How does a binder grip a surface where greasy side chains sit right beside charged ones? That was the problem posed by a site on a bacterial Bro-N domain-containing protein. Its strands offered leucine and isoleucine to bury, while the neighbouring helices and loops carried acids, bases and amides, which give up their water only at a price.

The target had this sequence: MINEIVLFEANDKSIILPVKVSSDNVWLNRIQMAELFNRDVKTIGKHIANALKEEVDSSVVAKFATTASDGKIYQVDYYSLDMIISVGYRVKSERGVEFRRWANNVLKYLSCVDNNDC

The starting binder was this nanobody: EVQLVESGGGVVQPGGSLRLSCAASGFTFSDYTMYWYRQAAGIERELIATIYMDDEAYYVDSVKGRFTISRDNSENTMYLQMNSLRAEDTGLYYCARRHRGDSPKHYWGQGTLVTVSS

Predicted starting complex, target first:
């Protein structure tokens, strides 16, 4: 499902995020979204919940098996680009638009490499 | 008042090791992602390692495999174990925490100097 991890670096260089990338989407967990938008995890959680009530497409959420620092494997909720953008709008952060542009470029590049069409 | 105090820097030969510490006070340490940056002479500060609230860590390629970031929330302290040091690792090392909101600002320590020379 996840093809690779690609780094997002904000234009102001305030953060670098390791983003999980599938063939057609990018994924962040709740902690990473909080870091992207520089908001409390609880605030991000509230906006995710509200977006899910208003957006009925379950494809914006997936569970990925993640090896934690203790060596154990956990099923962790990850959120696709559409959810990430929706949360960015709700917190009134310009970081959502920046992230979308970056994600689109990454997905175009990976498609190009896979097809030898660079 | 947010305070960050780095320690552990020194002079070391190439291939050597150092362990840096960052003592934090004035905030709930466990609620924040923490960062290590470094600054070589004449160059902007660069992010080199991140440790998230859930102890997940991220490294830039130039230090991956050689440096290990960790945290001890009971002691309000972050660490950077630096192994296989190279001349290009010479610089002033800072721990950092982001300001909340849309601000690109960080809280910084005073830095600890690492010199790698024969």

All structures and outcomes here were predicted by computer, not measured. Residues are numbered sequentially along each chain, not by an antibody scheme.

In the starting model, the nanobody's CDR1 hydrogen-bonded to target Glu35, its CDR2 covered the hydrophobic patch around target Ile16, Leu17 and Ile31, and its CDR3 ran along the target loop from Asn38 to Asp40.

The first mutant, E56I, was predicted to be advantageous. In CDR2, Glu56 had only grazed target Thr67, Ala68 and Ser69, and the isoleucine merely brushed Thr67. Such faint contacts explained little, though shedding an unpaired charge at the rim may have helped. This mutant became the current lead.

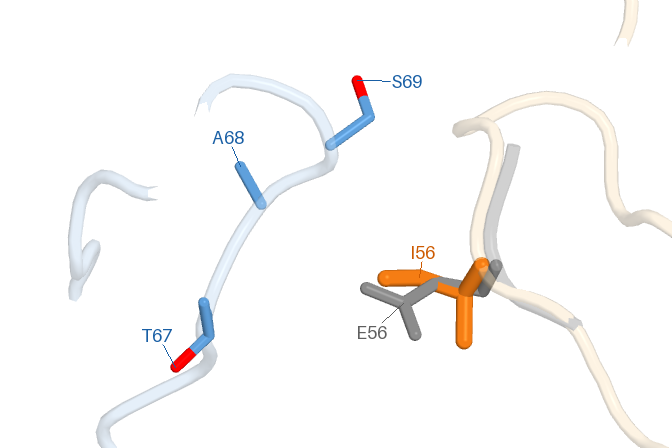
E56I is shown with target Thr67, Ala68 and Ser69, with the old side chain in gray, the new one in orange and target residues in blue. These views use one predicted model apiece and draw its polar contacts as dashes; some don't hold up in repeat predictions, and the text doesn't count them.

For Y52F, also in CDR2, the predicted effect was positive. Either ring rested against target Leu17, Ile31 and Glu35, so the difference came down to the hydroxyl. Phenylalanine presumably kept the packing without the cost of burying a polar group among hydrophobic neighbours. The substitution joined E56I in the current lead.

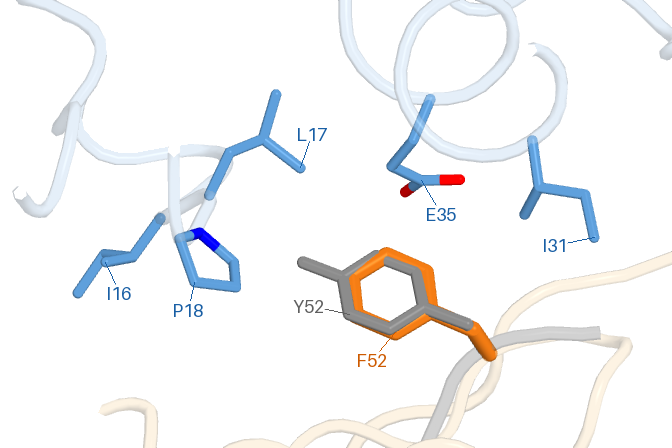
Y52F is shown with target Ile16, Leu17, Pro18, Ile31 and Glu35.

D54W was predicted to be severely damaging. Asp54 of CDR2 had lain against target Ile31, and with tryptophan there the nanobody could not be placed reliably. A large hydrophobe might seem a natural partner for isoleucine, but it may have crowded the site or disturbed a turn that aspartate supported.

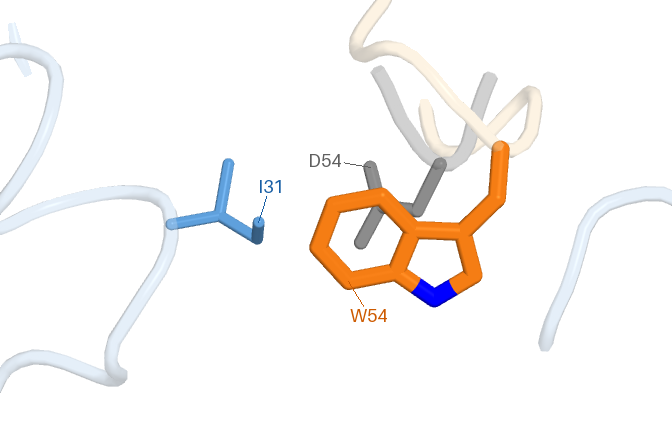
D54W is shown beside target Ile31.

In CDR3, R100G had a strongly negative predicted effect. Arg100, which began in a salt bridge with target Asp40, leaned on target Arg39 in the current lead. The glycine mutant gave no trustworthy model of the complex, perhaps because removing the side chain both gave up that packing and loosened the loop.

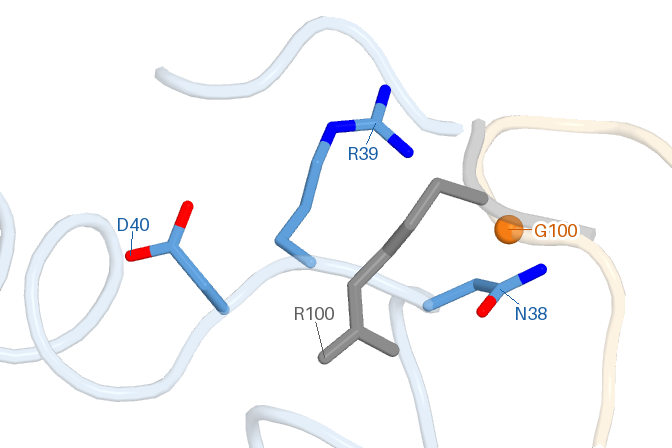
R100G appears with target Asn38, Arg39 and Asp40.

Next door, G101L was predicted to be highly damaging. The backbone of Gly101 had hydrogen-bonded to target Asn38, including its main chain, whereas the leucine mutant found no convincing binding geometry. Glycine allows close approaches and backbone angles that other residues resist, and this loop probably relied on that freedom.

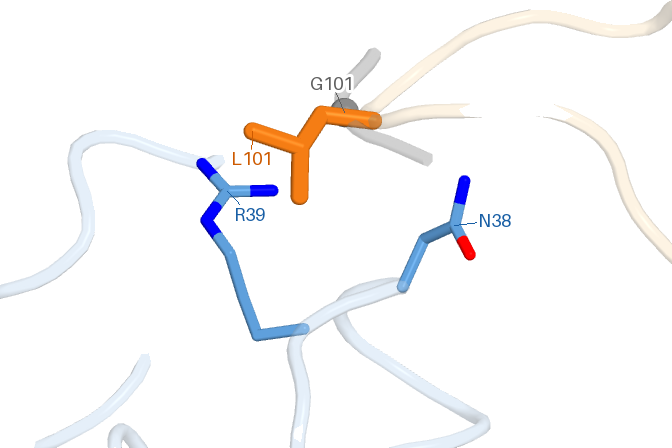
G101L appears with target Asn38 and Arg39.

The predicted effect of D102T was negative. Asp102 in CDR3 had formed a salt bridge with target Arg39, which threonine scarcely reached. The likely cost was the lost charge pairing, since a neutral hydroxyl is a poor stand-in for a carboxylate facing arginine.

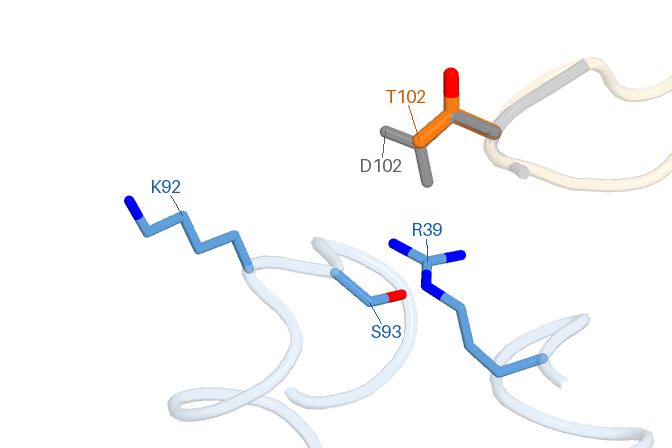
D102T is shown with target Arg39, Lys92 and Ser93.

H99D was predicted to be very damaging. This CDR3 position kept its backbone hydrogen bond to target Asn38, and the only loss was elsewhere, where binder Ile56 had come to rest on target Ala68 in the current lead. The contacts did not account for so large an effect.

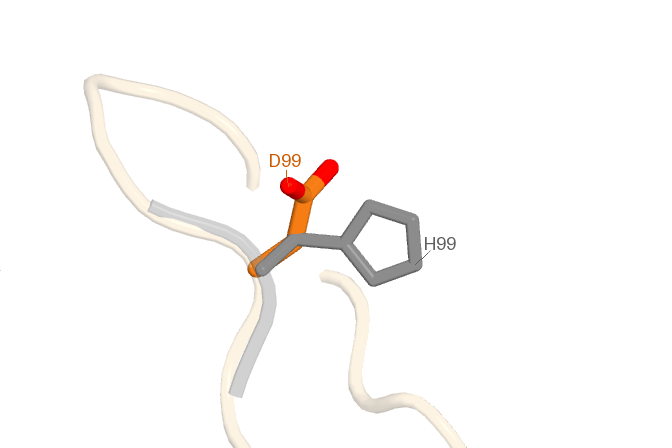
H99D is shown in close-up, with no target residue near enough to be drawn.

Back in CDR2, the predicted effect of D54V was strongly negative. Where aspartate had touched target Ile31, valine left the complex without a dependable model. Valine is far smaller than tryptophan, so bulk alone could not explain both results. More plausibly, the loop depended on aspartate's polarity or its ease in turns.

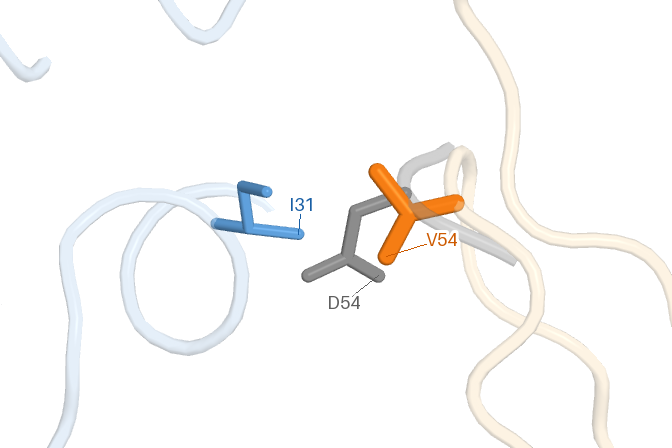
D54V is shown next to target Ile31.

R100S was predicted to be damaging. Arginine's packing against target Arg39 gave way to a glancing contact between serine and target Asn38, and binder Gly101 lost its main-chain pairing with that asparagine. This suggested that the side chain at position 100 helped hold the neighbouring backbone in place.

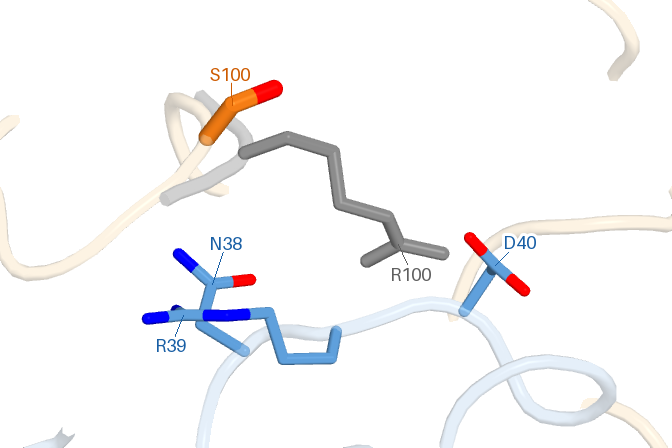
R100S is drawn with target Asn38, Arg39 and Asp40.

With H99G, the predicted effect was sharply negative. The backbone bond to target Asn38 again survived, but binder Arg100 and Asp102 both let go of target Arg39, and Gly101 lost its bond to the main chain of Asn38. Since neither aspartate nor glycine could replace it, histidine may have served to shape CDR3.

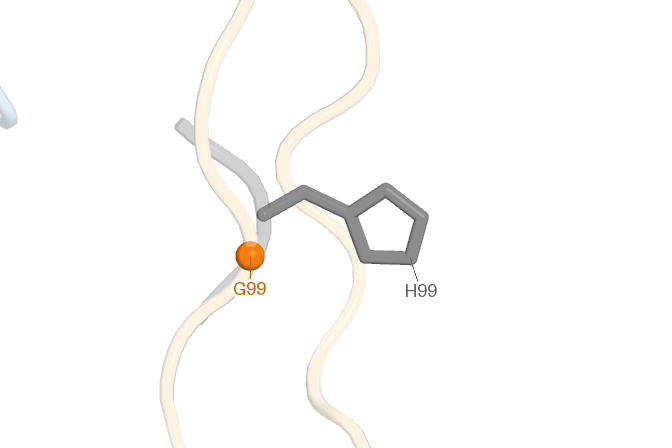
H99G is drawn without target residues, as none lay close enough.

G101H was predicted to be heavily damaging. Histidine retained a backbone hydrogen bond to target Asn38 but lost the pairing between the main chains, and binder Arg100 came away from target Arg39. As with leucine, a side chain here seemed incompatible with the close fit of the loops.

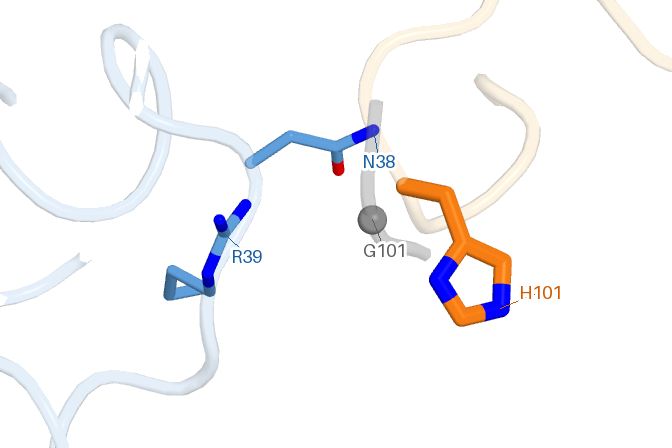
G101H is shown alongside target Asn38 and Arg39.

R100I had a negative predicted effect. Isoleucine still lay against target Arg39, while binder Tyr35 gained packing with target Glu35 and binder Ile56 slipped off target Ala68. Taken with glycine and serine, this implied that touching Arg39 was not enough, and that arginine's reach or its charge near target Asp40 mattered. The current lead still carried only Y52F+E56I.

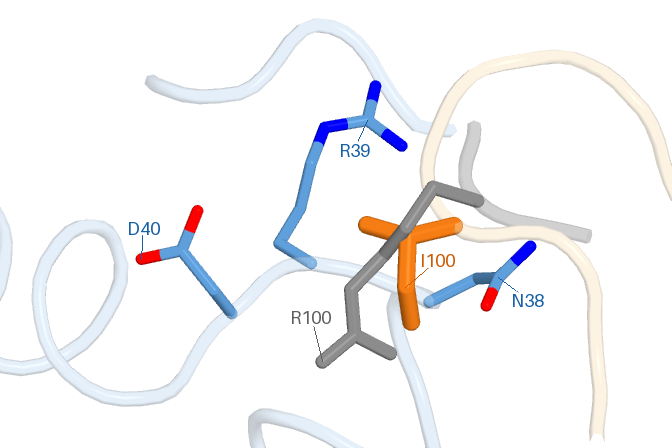
R100I is shown alongside target Asn38, Arg39 and Asp40.

The double mutant Y35K+Y58E was predicted to be strongly advantageous. In CDR1, binder Tyr35 had hydrogen-bonded to target Glu35. Lysine made a salt bridge to that glutamate instead and also hydrogen-bonded to the backbone of target Ser14, a good use of a flexible, positively charged arm. In CDR2, Glu58 kept tyrosine's contacts with target Leu7 and Ile16 and added Pro18, presumably through its methylene groups.

Around them, the binder's framework Leu47 settled onto target Ser14 and Ile15, and its Thr50 onto target Ile16, although its Thr33 lost a hydrogen bond to Glu35. This mutant alone could not divide the credit between the substitutions, and both entered the current lead.

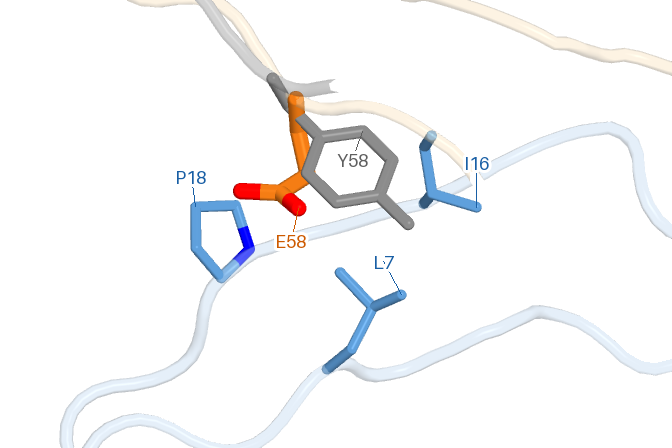
Y58E is shown with target Leu7, Ile16 and Pro18.

T50R was predicted to be severely damaging. Thr50 of CDR2 had sat against target Ile16, and with arginine no credible arrangement of the complex emerged. A long, charged side chain probably found neither room nor a partner on this hydrophobic strand.

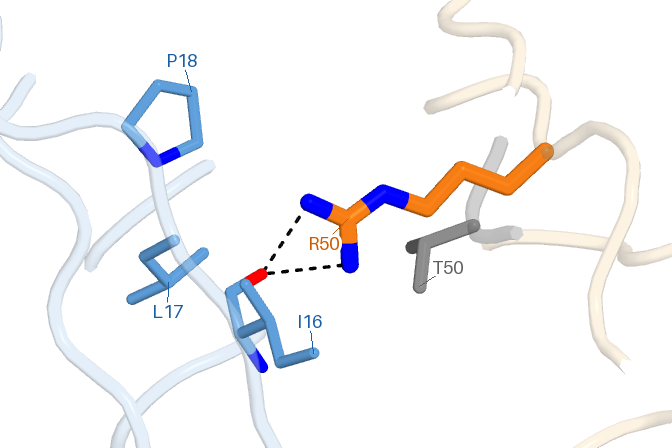
T50R appears with target Ile16, Leu17 and Pro18.

For F52Y+E58Y, the predicted effect was strongly negative. The restored Tyr52 hydrogen-bonded to the backbone of target Ile16 and still touched Glu35, but gave up phenylalanine's packing with Leu17, Pro18 and Ile31. Tyr58 held on to target Leu7 and Ile16 but not Pro18.

Binder Lys35 also lost its salt bridge, and Leu47 left target Ser14 and Ile15. New hydrogen bonds from binder Thr33 to target Glu35 and from binder Arg98 to target Ser14 evidently did not compensate. The lysine's charge pairing thus seemed to depend on one or both CDR2 residues.

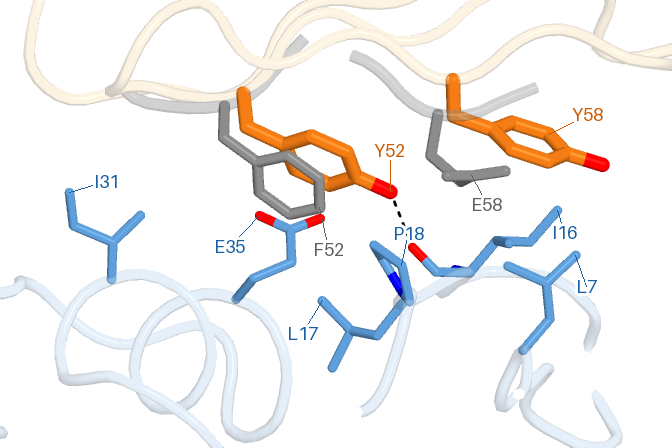
F52Y+E58Y is shown with target Leu7, Ile16, Leu17, Pro18, Ile31 and Glu35.

K35Y was predicted to be damaging. Tyrosine hydrogen-bonded to target Glu35 and lay against it, and binder Thr33 regained its own bond there. Gone were the salt bridge, the bond to target Ser14, and the contacts of binder Leu47 with Ser14 and binder Thr50 with Ile16. This reversion isolated a benefit of lysine when Glu58 was present, so Lys35 stayed.

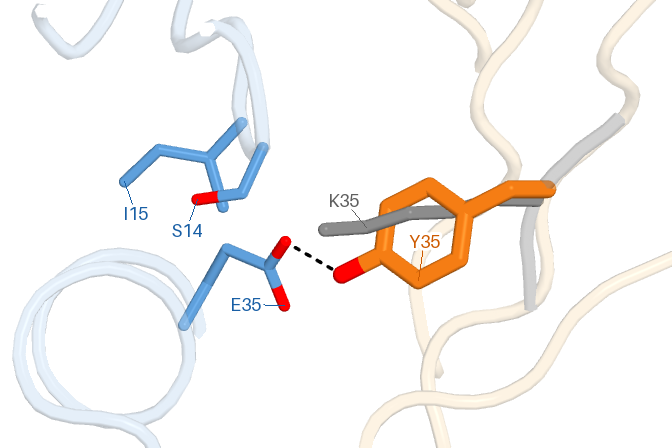
K35Y is shown with target Ser14, Ile15 and Glu35.

The best design overall carried Y35K+Y52F+E56I+Y58E. Its interface was modelled with confidence, and its predicted advantage over the starting nanobody was large.

Its sequence was: EVQLVESGGGVVQPGGSLRLSCAASGFTFSDYTMKWYRQAAGIERELIATIFMDDIAEYVDSVKGRFTISRDNSENTMYLQMNSLRAEDTGLYYCARRHRGDSPKHYWGQGTLVTVSS

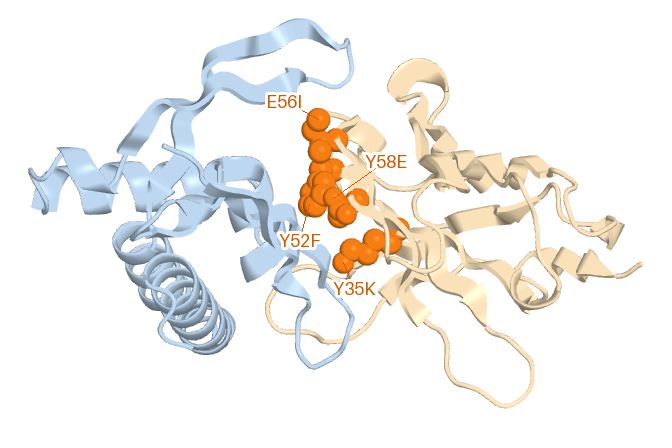
The whole final complex is shown with the target in pale blue, the binder in pale orange and the side chains changed by Y35K+Y52F+E56I+Y58E as orange spheres.

So what did this target want from a binder? The predictions favored a lysine at binder position 35, able to reach both target Glu35 and the backbone of Ser14, and an aromatic ring without a hydroxyl at 52, over target Leu17, Pro18 and Ile31. Around these they favored isoleucine over glutamate at 56, a compact residue at 50 and aspartate at 54. Glutamate at 58 belonged to the preferred combination, though it was never tried as a single substitution.

Along the target loop from Asn38 to Asp40, they favored the binder's CDR3 as it began: histidine at 99, a long basic side chain at 100, glycine at 101 for backbone pairing, and an acid at 102 facing target Arg39. They argued against hydrophobic replacements at 54, a bulky charge at 50, and added or trimmed side chains that could unsettle CDR3.